User: My starting design is an antibody Fv against a DUF3253 domain-containing protein from Caulobacteraceae. How does it sit?

Starting design: VH: QVQLVQSGAEVKKPGSSVKVSCKASGYNFSSYGYSWVRQAPGQGLEYLGYINVFTDSTNYNEKFKGRVTITADKSTSTAYMELSSLRSEDTAVYYCARYSYDYLTGSVVFVWGQGTMVTVSS VL: DVVMTQSPLSLPVTLGQPASISCRSSQSLVDSDGDNNLNWFQQRPGQSPRRLIYKASDRDSGVPDRFSGSGSGTDFTLKISRVEAEDVGVYYCMQTVEGPFTFGQGTKLEIK

Target: MAVDMEAVILEVVSALPPGKSASSEEVARAADPENWRRLTGHVRGAAKGLARQGRIVILRHGKPADPETFKGVYRLRLPDAG

Here is the predicted structure of the unmutated complex.
Amino acid sequence: MAVDMEAVILEVVSALPPGKSASSEEVARAADPENWRRLTGHVRGAAKGLARQGRIVILRHGKPADPETFKGVYRLRLPDAG
Amino acid sequence: QVQLVQSGAEVKKPGSSVKVSCKASGYNFSSYGYSWVRQAPGQGLEYLGYINVFTDSTNYNEKFKGRVTITADKSTSTAYMELSSLRSEDTAVYYCARYSYDYLTGSVVFVWGQGTMVTVSS
Amino acid sequence: DVVMTQSPLSLPVTLGQPASISCRSSQSLVDSDGDNNLNWFQQRPGQSPRRLIYKASDRDSGVPDRFSGSGSGTDFTLKISRVEAEDVGVYYCMQTVEGPFTFGQGTKLEIK
Repeated sequence: MAVDMEAVILEVVSALPPGKSASSEEVARAADPENWRRLTGHVRGAAKGLARQGRIVILRHGKPADPETFKGVYRLRLPDAG
Repeated sequence: QVQLVQSGAEVKKPGSSVKVSCKASGYNFSSYGYSWVRQAPGQGLEYLGYINVFTDSTNYNEKFKGRVTITADKSTSTAYMELSSLRSEDTAVYYCARYSYDYLTGSVVFVWGQGTMVTVSS
Repeated sequence: DVVMTQSPLSLPVTLGQPASISCRSSQSLVDSDGDNNLNWFQQRPGQSPRRLIYKASDRDSGVPDRFSGSGSGTDFTLKISRVEAEDVGVYYCMQTVEGPFTFGQGTKLEIK
């Protein structure tokens, strides 16, 4: 029943070229391209969990956002290797 | 490579049911969605519905009003489409198609089965 | 559901001449990245459909450059610059912006 959305996020962002990010829509569509709109909340929740763990970065306007307080449109990528 | 192999042609009488199978090979069946589309002789493609095995979601074309049921069996990597209360106008080639979103190109990628001819006649 | 409307439905063409097929959608096919989720498929006689164009204008791998797609939003066009005998078949536009994915009625291309 439950979609493992953290796994989907990690698969998507890990496959991106360096310097690229994925939108929440792209992640949702990767999980279910016919019914992705109902998944956007799941993506946000999973992204917050992964970002708290330091496994991804949530971006707003190209800058890292606080996973606890961010609002609006966002993108996702792996943390910088440094 | 991914292949979708459908069950063989069927001849059915009006009022009966048909269940067409679509077996996925060479890939992870549970990670994808599968749509069913049909094409009557000389006609265009007509959407029947889909199942996404990964998210457990389904949707059906309202035109068929509960005559179509789409299921999946993860243990055999097989999706099924069952059409009941068959009529002569249900004579068509029935296709399954795997739809997946390719986030690198930003497009939906399709893999089609070979088609299954279903003939409804008395 | 998104309604897709093609014209013409029948398209007899002389070998070597151009062909043009129109597709209109009942709502915008543009996604949040600005991409048009409009695909063109070719179905040769007796075969499963084959994708030619995705994102309105991007050719799929192995598709000859005589096929081109254009348009945006709700109005789209597939063009074949010089029709060859192997191009006989039915052409469909298909939206993939949201489920259920929907097709146009198809355009049957024939050599006259």

Advisor: CDR-H2 covers the target's loop from Asp32 to Asn35, and both chains surround its Glu34. CDR-H3 rests on target helices, while VL forms salt bridges with target Arg29, Arg37 and Arg75. All structures and binding effects here are computed, not measured. Numbering is sequential along each chain, and binder residues are marked VH or VL.

User: What does VH S35L + VL F101Y do?

Advisor: It is predicted to be severely damaging. In the starting design, VH Ser35 in CDR-H1 hydrogen-bonds to target Glu34, and VL Phe101 in CDR-L3 lies against target Pro33 and Glu34. The mutant has no reliable pose. Added bulk may crowd this site, but neither mutation can be blamed alone.

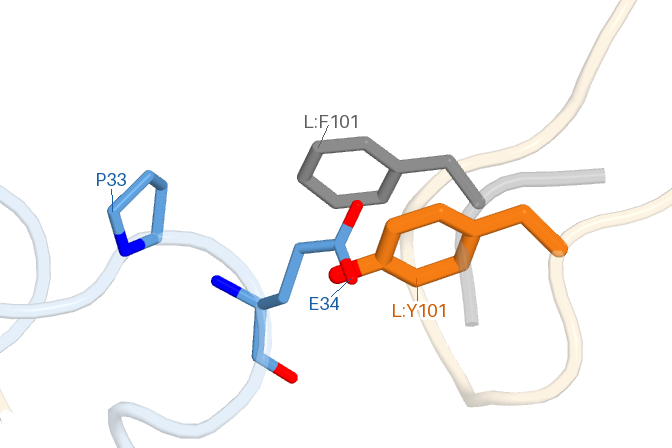
VL F101Y overlaid on the earlier pose, with the old side chain gray, the new one orange, and target Pro33 and Glu34 blue. In every panel, a dashed line is a polar contact in that particular model; the description keeps to bonds found in a majority of the models.

User: And VL G99K?

Advisor: The prediction is strongly damaging. VL Gly99 in CDR-L3 makes a backbone-to-backbone hydrogen bond with target Glu34. Such a close approach may leave no room for lysine, though the mutant's placement is uncertain.

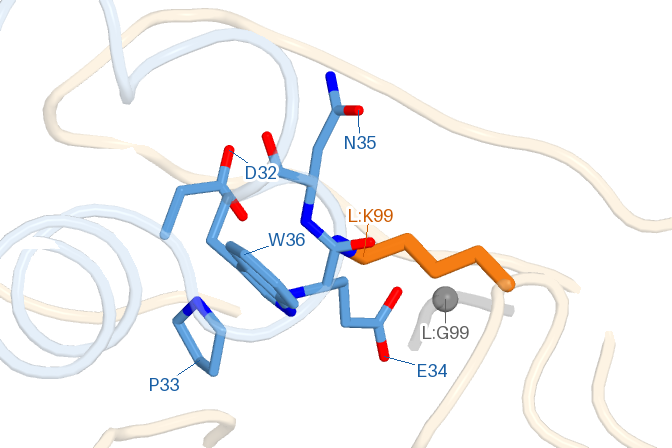
VL G99K overlaid on the earlier pose, beside target Asp32 through Trp36.

User: What about VH S35K + VH Y99D?

Advisor: This pair is predicted to be very damaging. VH Ser35 and, in CDR-H3, VH Tyr99 both contact target Glu34. No dependable pose emerges; lysine may be too long, or aspartate may repel the glutamate.

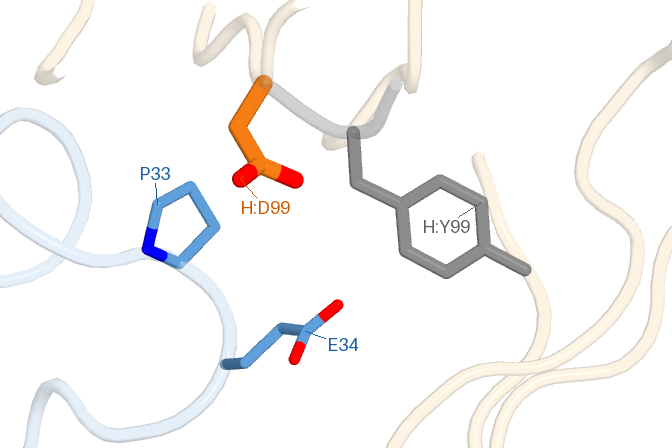
VH Y99D near target Pro33 and Glu34.

User: How does VH N52R fare?

Advisor: It is predicted to be damaging. VH Asn52 in CDR-H2 hydrogen-bonds to target Asp32 and the backbone of target Ala31. Arginine offers a complementary charge but probably cannot reproduce that short-range geometry. Its own contacts are unresolved.

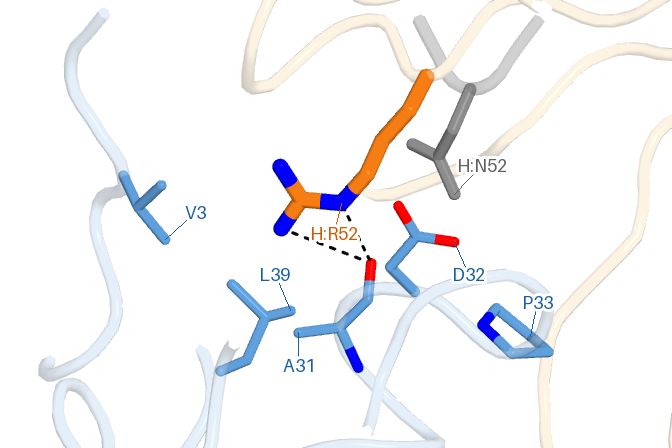
VH N52R with target Ala31, Asp32 and Pro33.

User: What happens with VH Y101Q?

Advisor: A highly damaging effect is predicted. VH Tyr101 in CDR-H3 lies across Glu26, Arg29 and Ala30 of a target helix. Glutamine presumably cannot replace the broad ring, and the mutant cannot be placed with confidence.

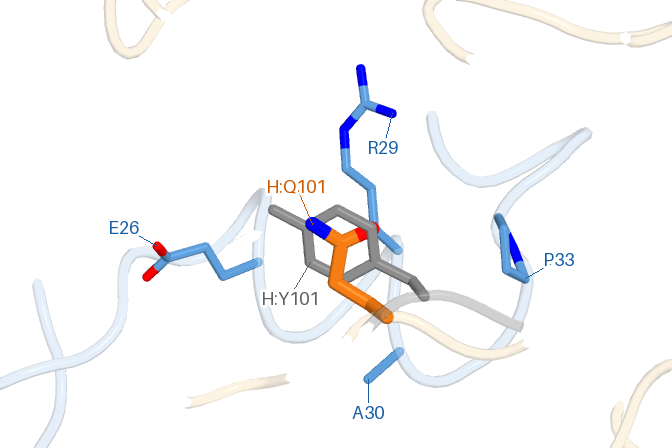
VH Y101Q beside target Glu26, Arg29 and Ala30.

User: And VH Y99V?

Advisor: This is predicted to be strongly advantageous, and it becomes the current lead. VH Val99 rests against target Pro33, whereas tyrosine met target Glu34. Framework VH Tyr47 gains packing against that glutamate, and VH Ser57 gains packing and a hydrogen bond with target Asn35. A small nonpolar side chain may let the target loop settle closer.

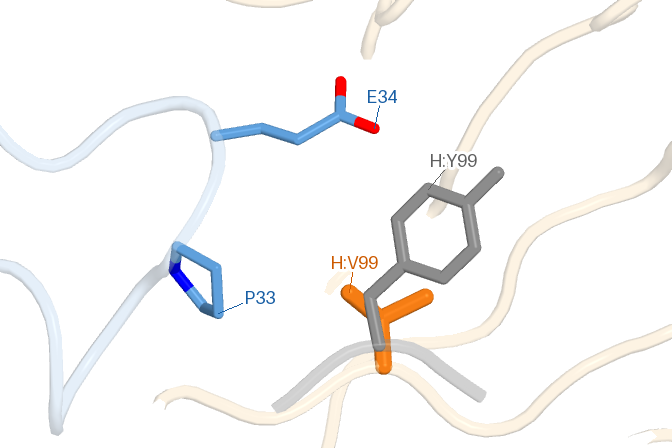
VH Y99V with target Pro33 and Glu34.

User: What about VH Y101D + VL F101I?

Advisor: Against the current lead, it is predicted to be severely damaging. It removes the rings touching the target's helix and loop, and aspartate could repel target Glu26. With two mutations and no trustworthy pose, the cause stays open.

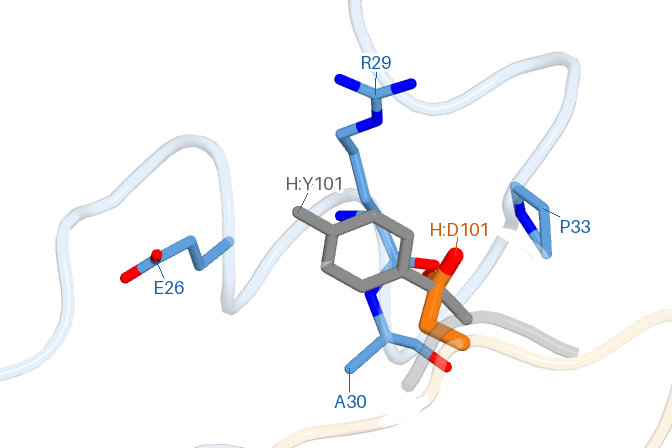
VH Y101D overlaid on the earlier pose, near target Glu26, Arg29 and Ala30.

User: What does VH N59Y do?

Advisor: It is predicted to be tolerated, with essentially no change, and is not kept. VH Asn59 in CDR-H2 hydrogen-bonds to target Glu34, while tyrosine finds no lasting contact. VH Ser57 and VH Thr58 also release target Asn35. The contacts do not explain why these losses cost so little.

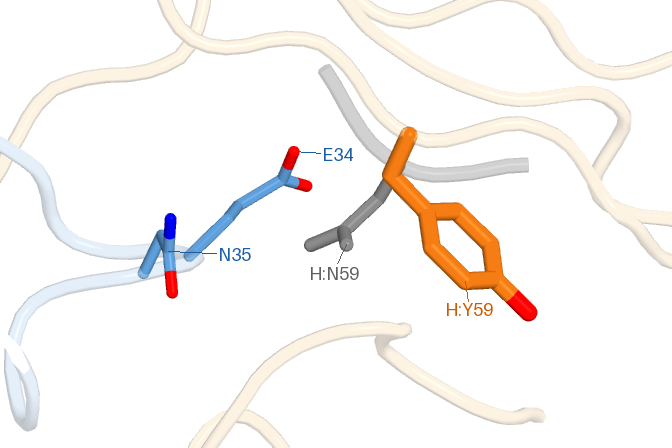
VH N59Y near target Glu34 and Asn35.

User: How about VH F54L + VH T58R?

Advisor: The pair is predicted to be advantageous, and both join the current lead. In CDR-H2, VH Leu54 keeps phenylalanine's contact with target Ala31 but loses target Val3 and Val8. VH Arg58 only grazes target Asn35, which the threonine backbone had hydrogen-bonded. VL Asp33 also loses a bond to target Ser23, so the contacts leave the gain unexplained.

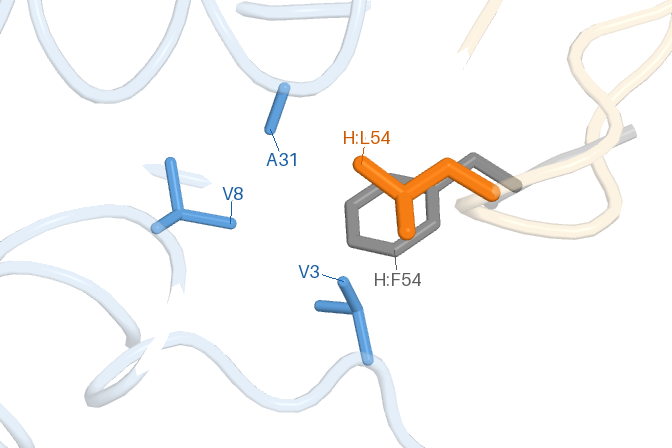
VH F54L with target Val3, Val8 and Ala31.

User: And VL T96D?

Advisor: The prediction is very damaging. VL Thr96 in CDR-L3 hydrogen-bonds to target Arg29 through its backbone, so an acidic side chain need not help. It may disturb the loop, although the mutant's pose is unclear.

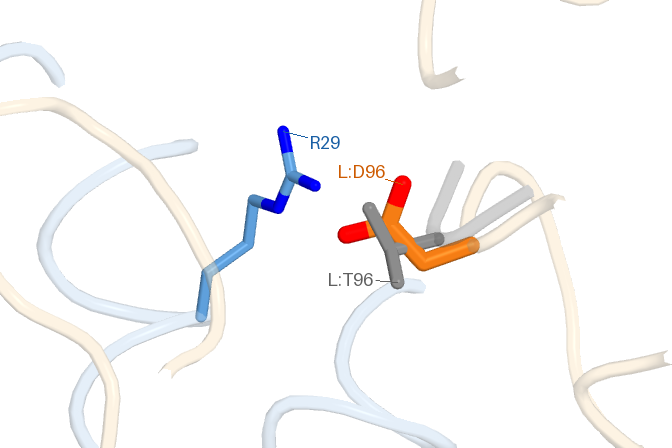
VL T96D overlaid on the earlier pose, beside target Arg29.

User: What comes of VH L54E + VL V97G?

Advisor: It is predicted to be damaging. VH residue 54 trades target Ala31 for Val3, and the backbone bond from VL residue 97 moves from target Trp36 to Arg37. VL Thr96 and VL Gly99 lose their backbone bonds to the target. Glycine may loosen CDR-L3, or glutamate may suit the nonpolar patch poorly.

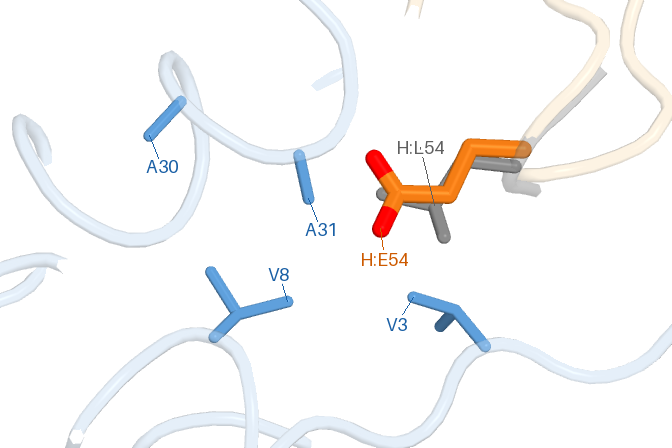
VH L54E near target Val3, Val8 and Ala31.

User: What about VH V99P + VH Y103V?

Advisor: This CDR-H3 pair is predicted to be advantageous and is carried into the current lead. VH Pro99 only brushes target Pro33. VH Val103 keeps tyrosine's contact with target Val12 and exchanges target Ala15 for Leu16 and Glu26. VH Tyr101 leaves target Ala30 but gains a hydrogen bond to target Glu26, and VH Tyr50 now leans on target Asp32. The loop may fit better, though neither mutation earns the credit alone.

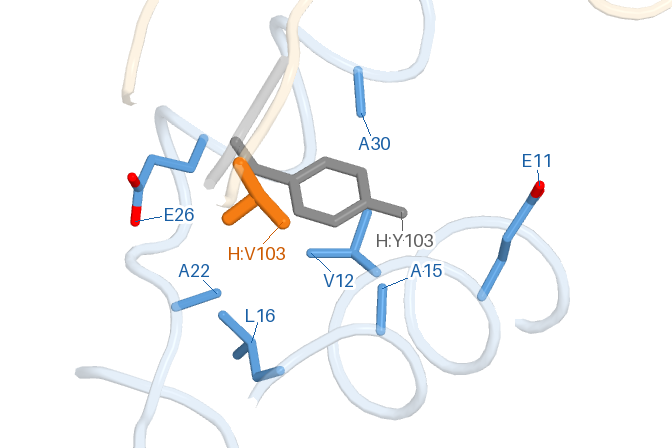
VH Y103V with target Val12, Ala15, Leu16 and Glu26.

User: How does VH N52R + VH R58S fare?

Advisor: A severely damaging effect is predicted. VH Arg52 forms a salt bridge with target Asp32 but lacks asparagine's bond to the target Ala31 backbone. VH Ser58 loses the faint touch on target Asn35, and VH Tyr47, VH Tyr50 and VH Leu54 lose packing. The new charge pair apparently cannot repay a poorer fit.

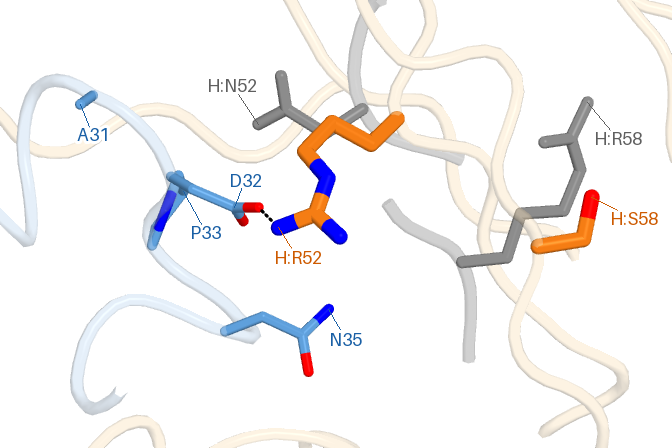
VH N52R + VH R58S beside target Ala31, Asp32 and Asn35.

User: And VL D31E?

Advisor: It is predicted to be damaging. This CDR-L1 residue keeps its salt bridge to target Arg29 and escapes the like charge of target Glu25, but the pose shifts. VH Asn28 and VH Ser31 reach target Asp4, while VH Ser35 and VH Tyr47 lose their bonds to target Glu34. The extra side-chain length may displace the Fv.

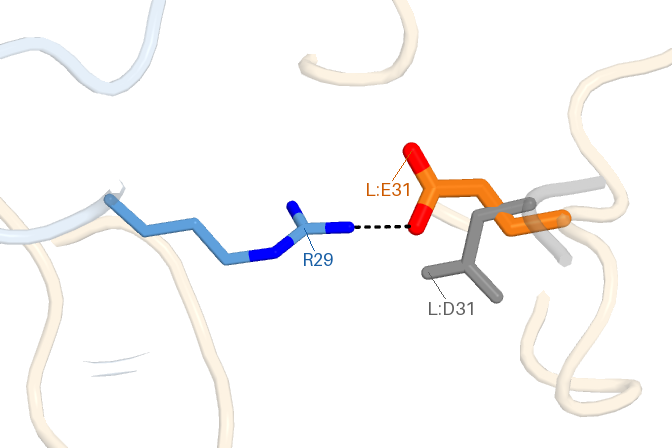
VL D31E and target Arg29, with the old binder overlaid on the new pose.

User: What does VH Y101K do?

Advisor: The prediction is strongly damaging. Lysine lies against target Arg29 and Ala30 but, despite its charge, loses tyrosine's hold on target Glu26. New contacts form with target Glu11 and Pro17, while VL Asp31 and VL Asn37 release target Arg29. As with glutamine, the missing ring is a likely cause.

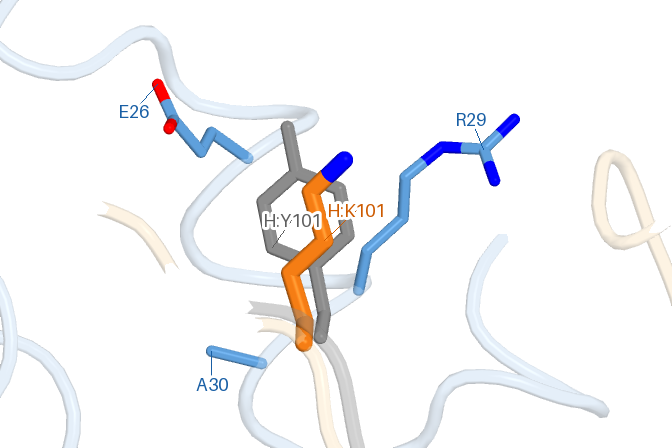
VH Y101K with target Glu26, Arg29 and Ala30.

User: How about VH L54V + VL G99N?

Advisor: It is predicted to be highly damaging. VH Val54 leaves target Ala31 and only skims target Met1 and Asp4. VL Asn99 touches target Glu34 without glycine's backbone bond. VL Val97 gains a bond to target Arg37, but VH Asn59 loses those to target Glu34 and Asn35. Crowding at the glycine site would fit VL G99K too, though either mutation could contribute.

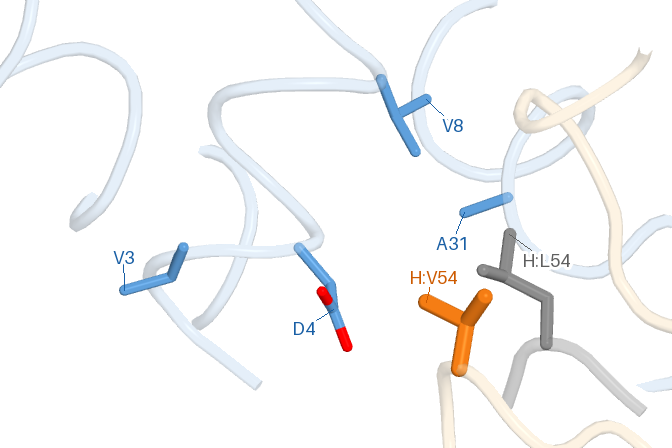
VH L54V near target Val3, Asp4, Val8 and Ala31.

User: Which design is best overall?

Advisor: The current lead, carrying VH F54L + VH T58R + VH Y99P + VH Y103V, is predicted to be far better than the start, with a confidently modelled interface.

Final design: VH: QVQLVQSGAEVKKPGSSVKVSCKASGYNFSSYGYSWVRQAPGQGLEYLGYINVLTDSRNYNEKFKGRVTITADKSTSTAYMELSSLRSEDTAVYYCARPSYDVLTGSVVFVWGQGTMVTVSS VL: DVVMTQSPLSLPVTLGQPASISCRSSQSLVDSDGDNNLNWFQQRPGQSPRRLIYKASDRDSGVPDRFSGSGSGTDFTLKISRVEAEDVGVYYCMQTVEGPFTFGQGTKLEIK

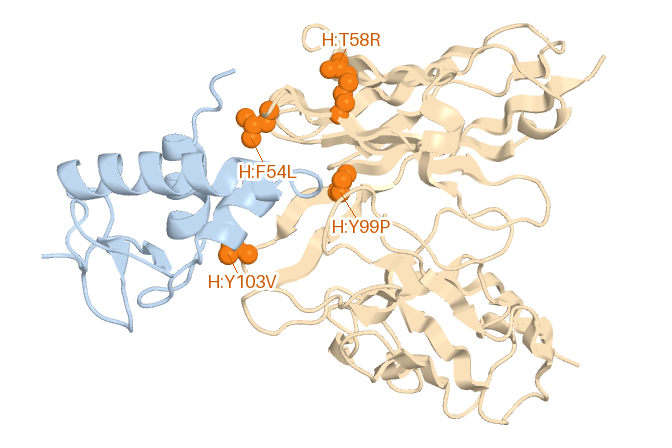
The whole final complex, target pale blue and binder pale orange, with side chains that differ from the start as orange spheres.

User: What does this target want from a binder?

Advisor: The predictions favor a close polar fit around its acidic loop. VH Ser35, VH Tyr47, VH Asn59 and the VL Gly99 backbone hold target Glu34, although VH position 59 tolerates tyrosine. Target Asp32 is served by compact VH Asn52, VH Thr55 and VH Ser57.

On the helices, they favor aromatic VH Tyr101 over target Glu26 and Arg29, with short, acidic VL Asp31 and the VL Thr96 backbone securing that arginine. A small nonpolar residue suits VH position 99. Proline there, VH Val103, VH Leu54 and VH Arg58 have support only from paired mutations.

They disfavor adding a side chain at VL Gly99, removing the ring of VH Tyr101, making VL Thr96 acidic, or lengthening VH Asn52 or VL Asp31, even when the charge looks complementary.